# A helical minibinder against a Nocardia acyl carrier protein

The binder covers a mostly helical surface of an acyl carrier protein from Nocardia, where a hydrophobic patch lies among small polar residues and both acidic and basic side chains. All structures are predictions, and each outcome is computed from the modelled interface rather than measured.

Target sequence: MVHSRRALTTAAVTAVAELLGVDETAVCTSAPFADLGLNSTQLARLTARLEDAMGVEVELSAIFDYPDIDQLVEYLAMR

Starting binder, 68 residues: ERLIAELSDAELRRSIREMLAYLERVRRAERRGGEAGAEELSPEELAAFNRQFNEVMRVYIARRAARQ

Backbone model:
Amino acid sequence: MVHSRRALTTAAVTAVAELLGVDETAVCTSAPFADLGLNSTQLARLTARLEDAMGVEVELSAIFDYPDIDQLVEYLAMR
Amino acid sequence: ERLIAELSDAELRRSIREMLAYLERVRRAERRGGEAGAEELSPEELAAFNRQFNEVMRVYIARRAARQ
Repeated sequence: MVHSRRALTTAAVTAVAELLGVDETAVCTSAPFADLGLNSTQLARLTARLEDAMGVEVELSAIFDYPDIDQLVEYLAMR
Repeated sequence: ERLIAELSDAELRRSIREMLAYLERVRRAERRGGEAGAEELSPEELAAFNRQFNEVMRVYIARRAARQ
């Protein structure tokens, strides 16, 4: 199944909001994950939640190469 | 205590690999039904790991931006 950028962004925003315990409107998709306040284990959980929610494979190293939601989603949508 | 910003690019990449290897083991153990492996860190060690991880990410991103 090919996932749209919108669907991937929605899944990522939902996952980040749940991991941080904040409302989804507080999640800036262009802010680096570190600036959002995610720690390392939360980032590992983010990748796992995206894999579970969307059926996409998300390697942990992608967080370093695509360090915000917008970049990560673009990567996941294009590969 | 050596600052992350003082690491060479090679040292920084090695640190990233080691930290990712640990996190991958944690992720894999969690998927096997939650029996944590023997490699689980104490609360103090985990806090230190997370501080180091955040600093490594910031330095890595900044160096990538500087290379444009």

Binder helix 1 runs across target Leu60 toward Glu51, while helix 2 stretches from target Ser40 to Asp65 and Pro67. Both touch target Phe64. Each mutant is made from, and compared with, the best design so far.

## The acidic edges and the hydrophobic patch

R31Y+V56M is predicted to destabilize the complex greatly and is discarded. Binder Arg31, on helix 1, forms a salt bridge with target Glu51, while Val56, on helix 2, only grazes target Phe64. Tyrosine cannot supply that charge pair, a plausible cost, but the mutant has no reliable modelled pose and either substitution could be responsible.

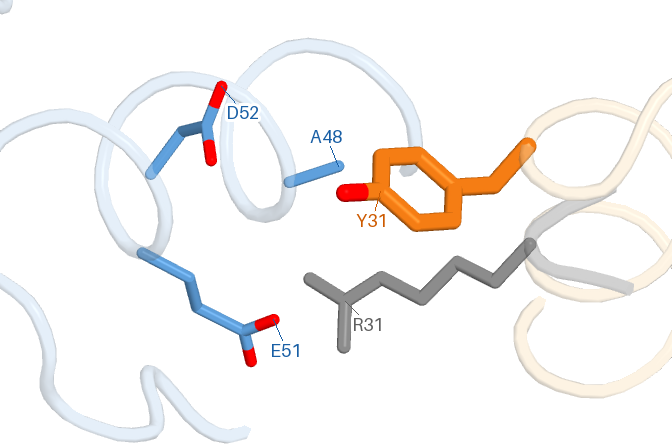
R31Y beside target Ala48, Glu51 and Asp52, with the old side chain in gray, the new one in orange and target residues in blue. These views use one predicted model apiece and draw its polar contacts as dashes; the text counts only contacts that most of the models share.

With I16M+L20K, predicted affinity decreases, so the starting design stays. On helix 1, Ile16 rests against target Phe64, and Leu20 against target Leu60, Ser61 and Phe64. Reshaping this hydrophobic cover may disturb it, although the mutant's placement is too uncertain to show how.

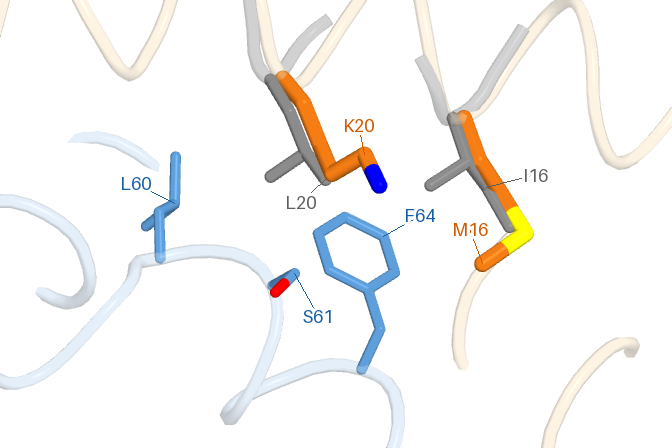
I16M+L20K near target Leu60, Ser61 and Phe64.

R27K+R64K increases predicted affinity and becomes the best design so far. Like the arginine before it, Lys27 on helix 1 forms a salt bridge with target Glu51 and hydrogen bonds to Thr47 and the Val58 backbone. It still touches target Ala48 and trades packing on Leu60 for Thr47. On helix 2, Lys64 keeps the hydrogen bond to the target Asp65 backbone but loses the one to Phe64. Lysine may fit one or both sites more comfortably, though the contacts do not clearly explain the gain.

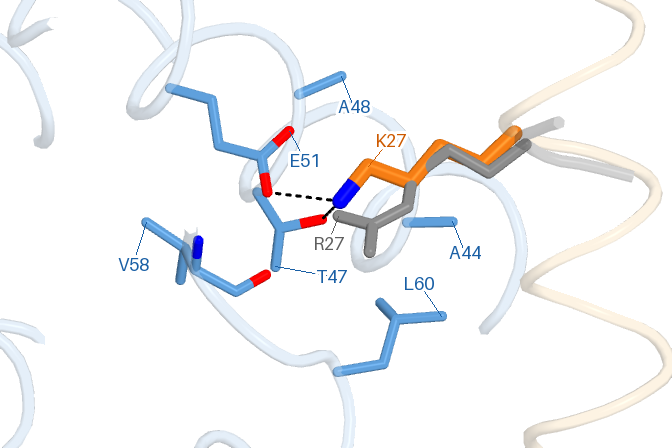
R27K among target Thr47, Ala48, Glu51, Val58 and Leu60.

The predicted effect of R31I+I61Y is strongly negative, and neither substitution is kept. Binder Arg31 now pairs with target Glu51 and Asp52 and bonds to the Ala48 backbone, whereas isoleucine merely touches Ala48. Binder Lys27 also loses its bond to target Thr47. On helix 2, Tyr61 retains contact with target Pro67 and adds packing and a backbone hydrogen bond at Phe64. The polar losses on helix 1 probably outweigh these additions.

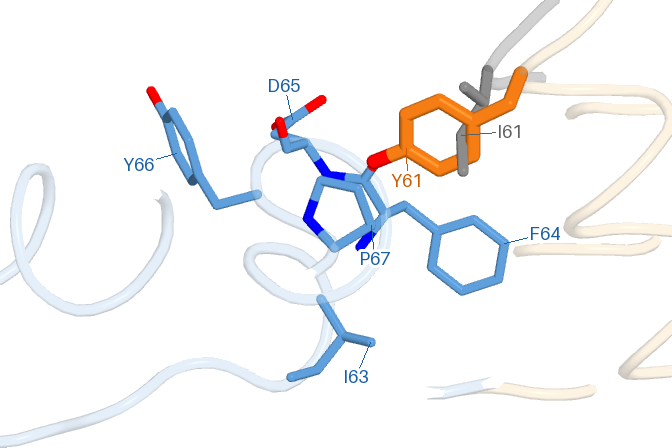
I61Y beside target Phe64, Asp65 and Pro67.

K27H+M57L sharply decreases predicted affinity and is dropped. Binder His27 lies against target Ala44 and Ala48 without lysine's bonds to Thr47, Glu51 and Val58. On helix 2, Leu57 keeps methionine's contact with target Phe64 and adds Ala34. Histidine, shorter and mostly uncharged, seems the likelier cause.

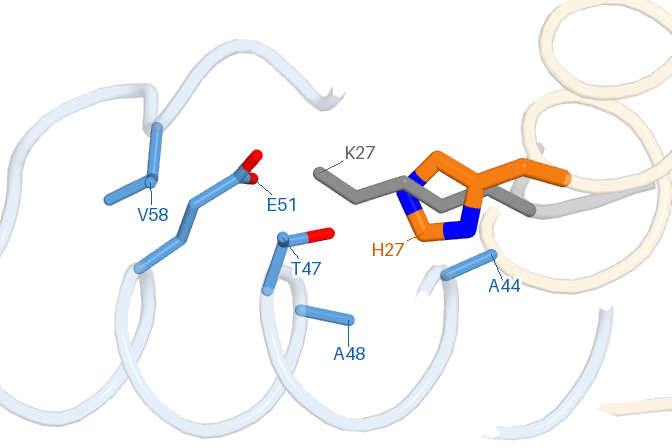
K27H among target Ala44, Thr47, Ala48, Glu51 and Val58.

## The target helix bearing Ser40 and Arg45

E1D+E30R leaves predicted affinity about the same and is not adopted. Binder residue 1, in a loop, has no lasting target contact in either form. On helix 1, Arg30 replaces glutamate's salt bridge to target Arg45 with a nearby like charge. A new hydrogen bond from binder Glu24 to the target Leu60 backbone may offset the repulsion.

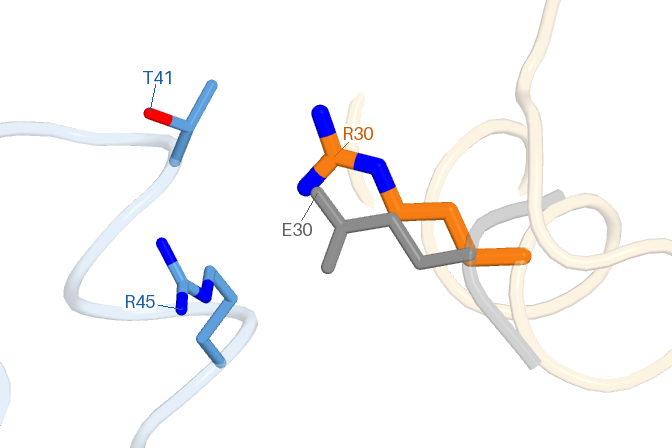
E30R near target Thr41 and Arg45.

N50H+I61Q is predicted to stabilize the complex, and both substitutions are carried forward. On helix 2, His50 preserves asparagine's contact with target Asn39 and its hydrogen bonds to the Ser40 side chain and backbone, while adding packing against Ser40 and Thr41. Binder Gln61 stays on target Pro67 and gains a hydrogen bond to the Phe64 backbone. Helix 1 also picks up contacts with target Thr41, Ala44 and Leu60. Extending the interface while preserving its polar bonds plausibly helps, but neither substitution can be credited alone.

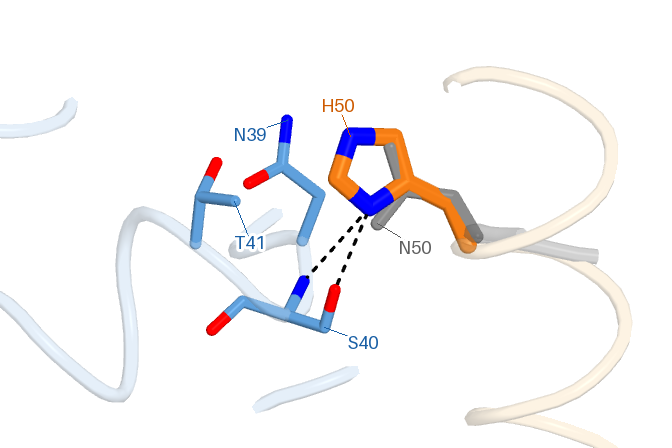
N50H beside target Asn39, Ser40 and Thr41.

## Around target Leu60, Phe64 and Glu51

E24S+R58E has an essentially neutral predicted effect and is set aside. Serine at position 24 of helix 1 gives up most of glutamate's contact with target Leu60, and position 58 of helix 2 has no consistent partner before or after. Neither original side chain appears essential.

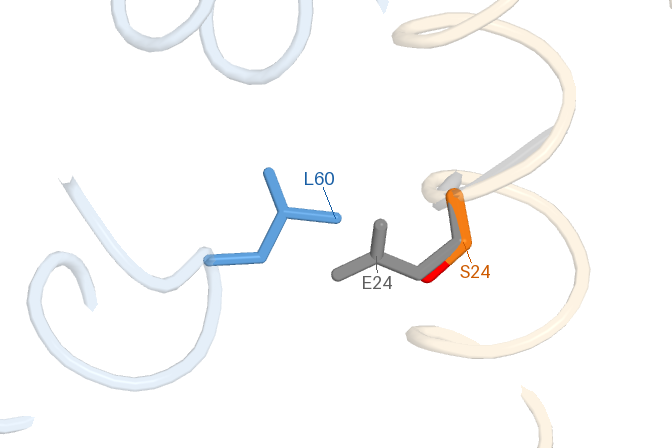
E24S next to target Leu60.

Predicted affinity decreases with R14E+M57R, which is not retained. Position 14 of helix 1 makes no stable target contact either way. Binder Met57 lies on target Ile63 and Phe64, whereas arginine touches Ala34 and Phe64. Binder His50 also loses its bond to the target Ser40 backbone, and binder Val56 leaves target Phe64. Helix 2 may sit less well, though an indirect effect of R14E is possible.

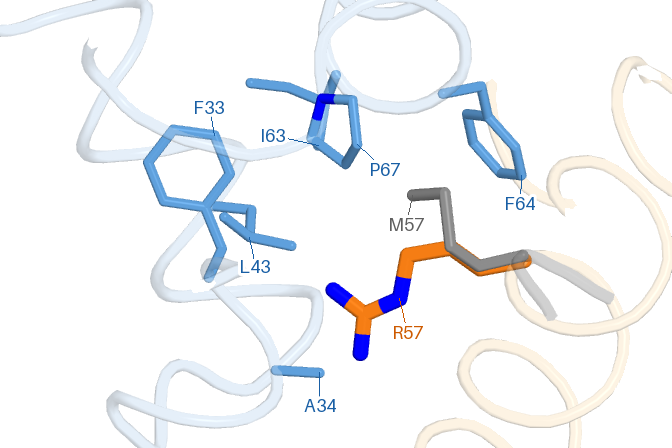
M57R among target Ala34, Ile63 and Phe64.

K27R+K64R is predicted to destabilize the complex, so the lysines remain. Binder Arg27 makes the same polar bonds as lysine but packs against target Ala44 in place of Thr47 and Leu60. Binder Arg64 keeps the backbone hydrogen bond and salt bridge that lysine now makes with target Asp65, and adds packing there. This reversal agrees with the earlier exchange and suggests that shape matters as well as charge.

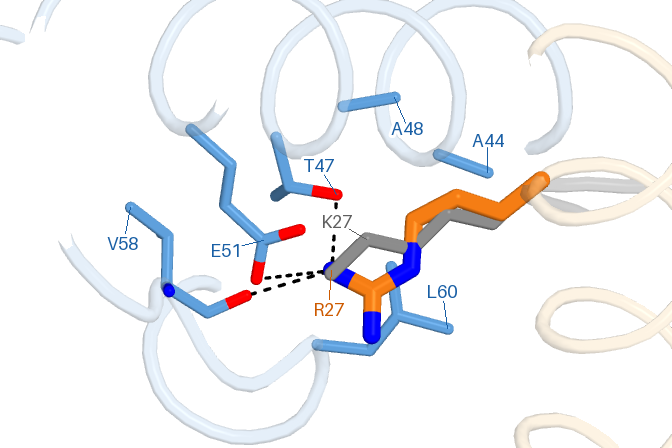
K27R among target Ala44, Thr47, Glu51, Val58 and Leu60.

For L20K+M57R, predicted affinity is roughly unchanged, and the best design so far stands. Binder Leu20 touches target Leu60 and Ser61, while lysine hydrogen-bonds to Ser61 and lies against Phe64. Binder Arg57 keeps target Phe64 but loses Ile63, which binder Phe53 now touches. These new contacts may compensate, so arginine at 57 need not always be costly.

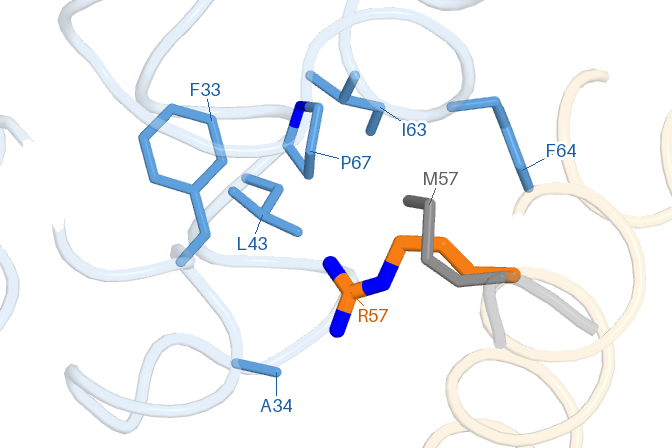
M57R with target Leu43, Ile63, Phe64 and Pro67.

K27L+F53L has a large negative predicted effect and is rejected. Leucine cannot reproduce the bonds from binder Lys27 to target Thr47, Glu51 and Val58. It is also smaller than Phe53 of helix 2, which spans target Ser40, Leu43 and Phe64. Both losses could matter, but the mutant cannot be placed with confidence.

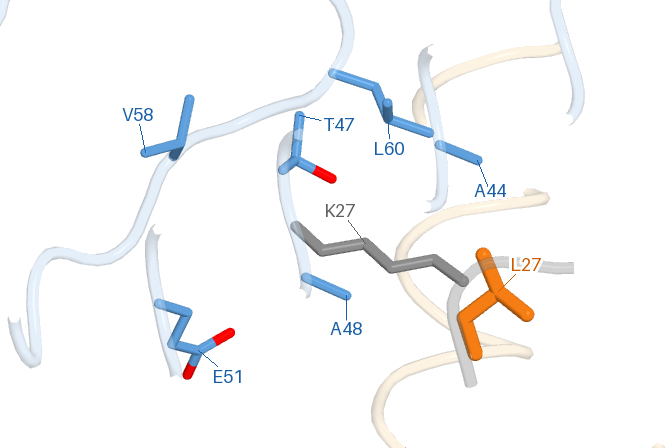
K27L near target Thr47, Glu51 and Val58.

## Along helix 1 and its helix 2 neighbours

E30D+V56A decreases predicted affinity and is left behind. Binder Glu30 now forms salt bridges with target Arg45 and Arg49, while the shorter aspartate scarcely reaches Arg45. Binder Ala56 similarly loses most of valine's contact with target Phe64, and binder Leu23 and Val26 lose packing on target Ala44 and Thr41, respectively. Since E30R was tolerated earlier, the combined loss of packing may matter more than the charge pairs.

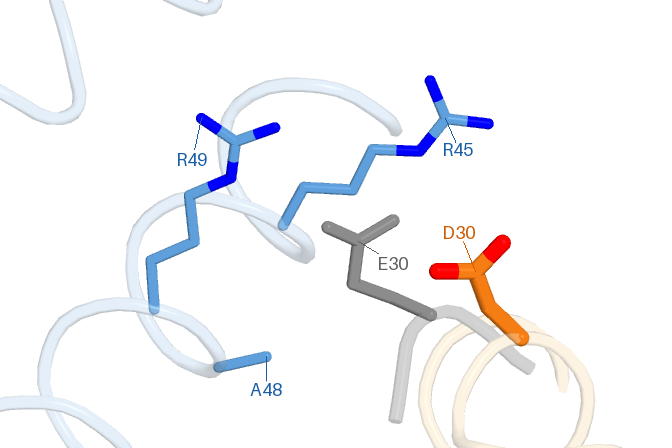
E30D beside target Arg45, Ala48 and Arg49.

K27Y+V56S is predicted to destabilize the complex severely and is not kept. A bulky neutral ring replaces the binder lysine that pairs with target Glu51, and a small polar serine replaces the valine on target Phe64. No dependable pose emerges, but the result fits a need for a slender cation at position 27.

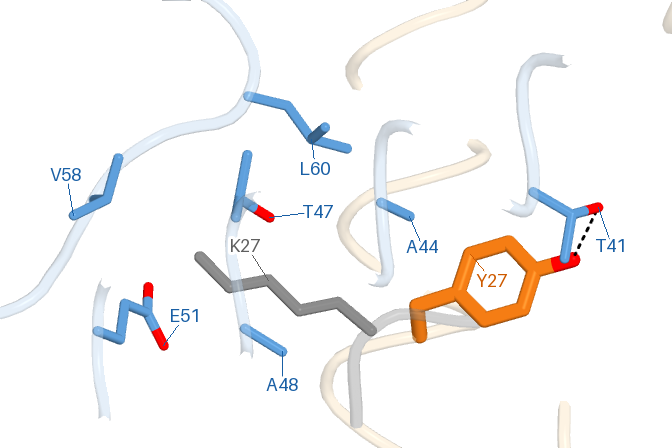
K27Y among target Thr47, Ala48, Glu51 and Val58.

L20K+R58E makes little difference to predicted affinity and is not taken forward. Binder Lys20 again exchanges leucine's packing for a hydrogen bond to target Ser61 and contact with Phe64, while binder residue 58 remains unengaged. These gains may balance the packing lost between binder Lys27 and target Leu60, and between binder Val56 and target Phe64.

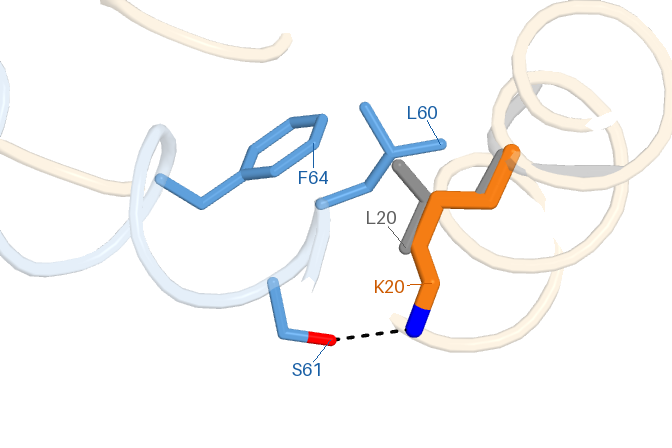
L20K beside target Leu60, Ser61 and Phe64.

The predicted effect of L20K+E24S is about neutral, leaving the best design so far in place. Binder Lys20 bonds to target Ser61 and touches Leu60 and Phe64, while binder Ser24 only brushes that leucine. Binder Glu30 loses its salt bridge to target Arg45, and binder Val56 its contact with target Phe64. The repeated tolerance of Lys20 points toward I16M in the earlier decrease, although the surrounding sequence has since changed.

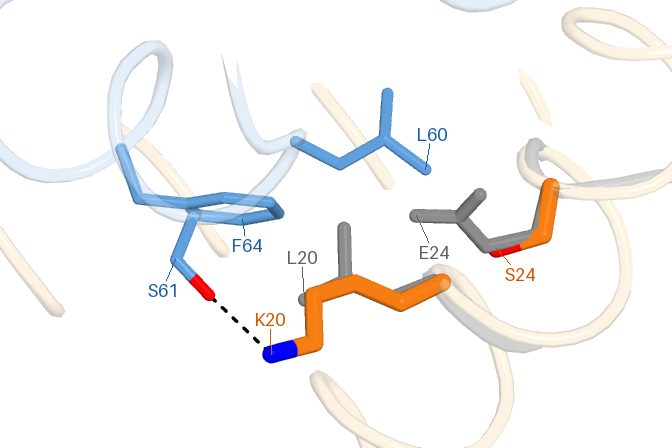
L20K+E24S near target Leu60, Ser61 and Phe64.

With L23I+Y60L, predicted affinity decreases steeply, and the mutant is discarded. Leu23 of helix 1 fits against target Ser40, Thr41 and Ala44, while Tyr60 of helix 2 lies on target Phe64 and Asp65 and hydrogen-bonds to the latter. Isoleucine branches closer to the backbone, and leucine lacks tyrosine's ring and hydroxyl. Either could disrupt the fit, but the new contacts cannot be modelled reliably.

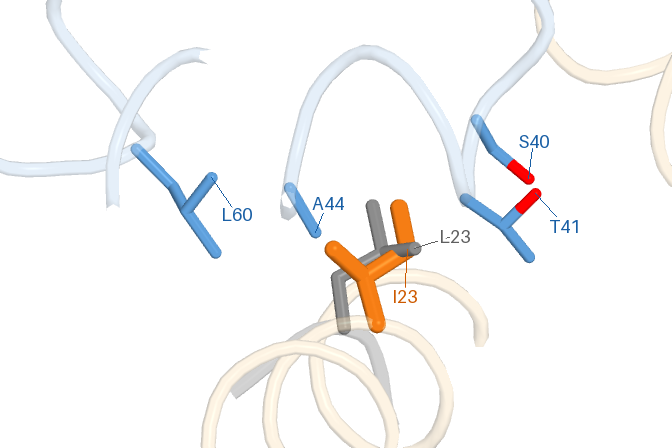
L23I among target Ser40, Thr41, Ala44 and Leu60.

## The whole interface

The best design overall carries R27K+N50H+I61Q+R64K. Its interface is confidently modelled, and its predicted affinity is far higher than that of the starting binder.

Final sequence: ERLIAELSDAELRRSIREMLAYLERVKRAERRGGEAGAEELSPEELAAFHRQFNEVMRVYQARKAARQ

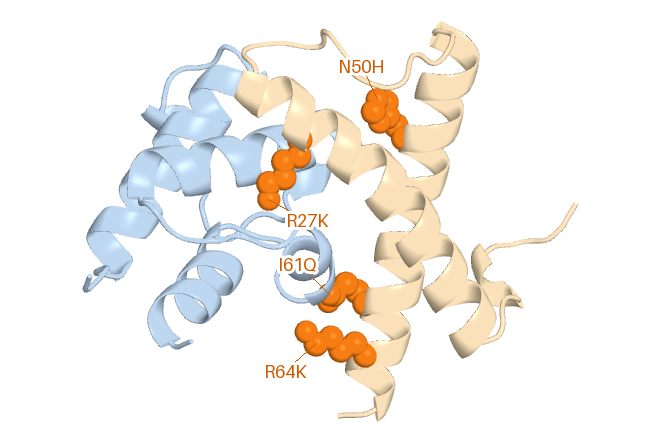
The final complex, with the target in pale blue, the binder in pale orange and the side chains of R27K+N50H+I61Q+R64K as orange spheres.

Because substitutions come in pairs, preferences at single positions are inferences. On helix 1, the predictions favor lysine at 27, reaching target Thr47, Glu51 and the Val58 backbone, and arginine at 31, facing target Glu51 and Asp52. On helix 2, they favor side chains that both pack and hydrogen-bond: His50 at target Ser40, Tyr60 at target Asp65, and Gln61 at target Phe64 and Pro67. Binder Lys64 adds a charge pair with target Asp65. Between these polar sites, binder Ile16, Leu23, Phe53, Val56 and Met57 provide hydrophobic cover from target Ser40 to Phe64.

Binder positions 1, 20, 24 and 58 can accept the substitutions tried, without predicted gain, while positions 30 and 57 give mixed results. The predictions favor avoiding neutral residues at 27 or 31, leucine in place of the aromatic rings at 53 or 60, reshaped side chains at 16 or 23, and shortening 30 and 56 together.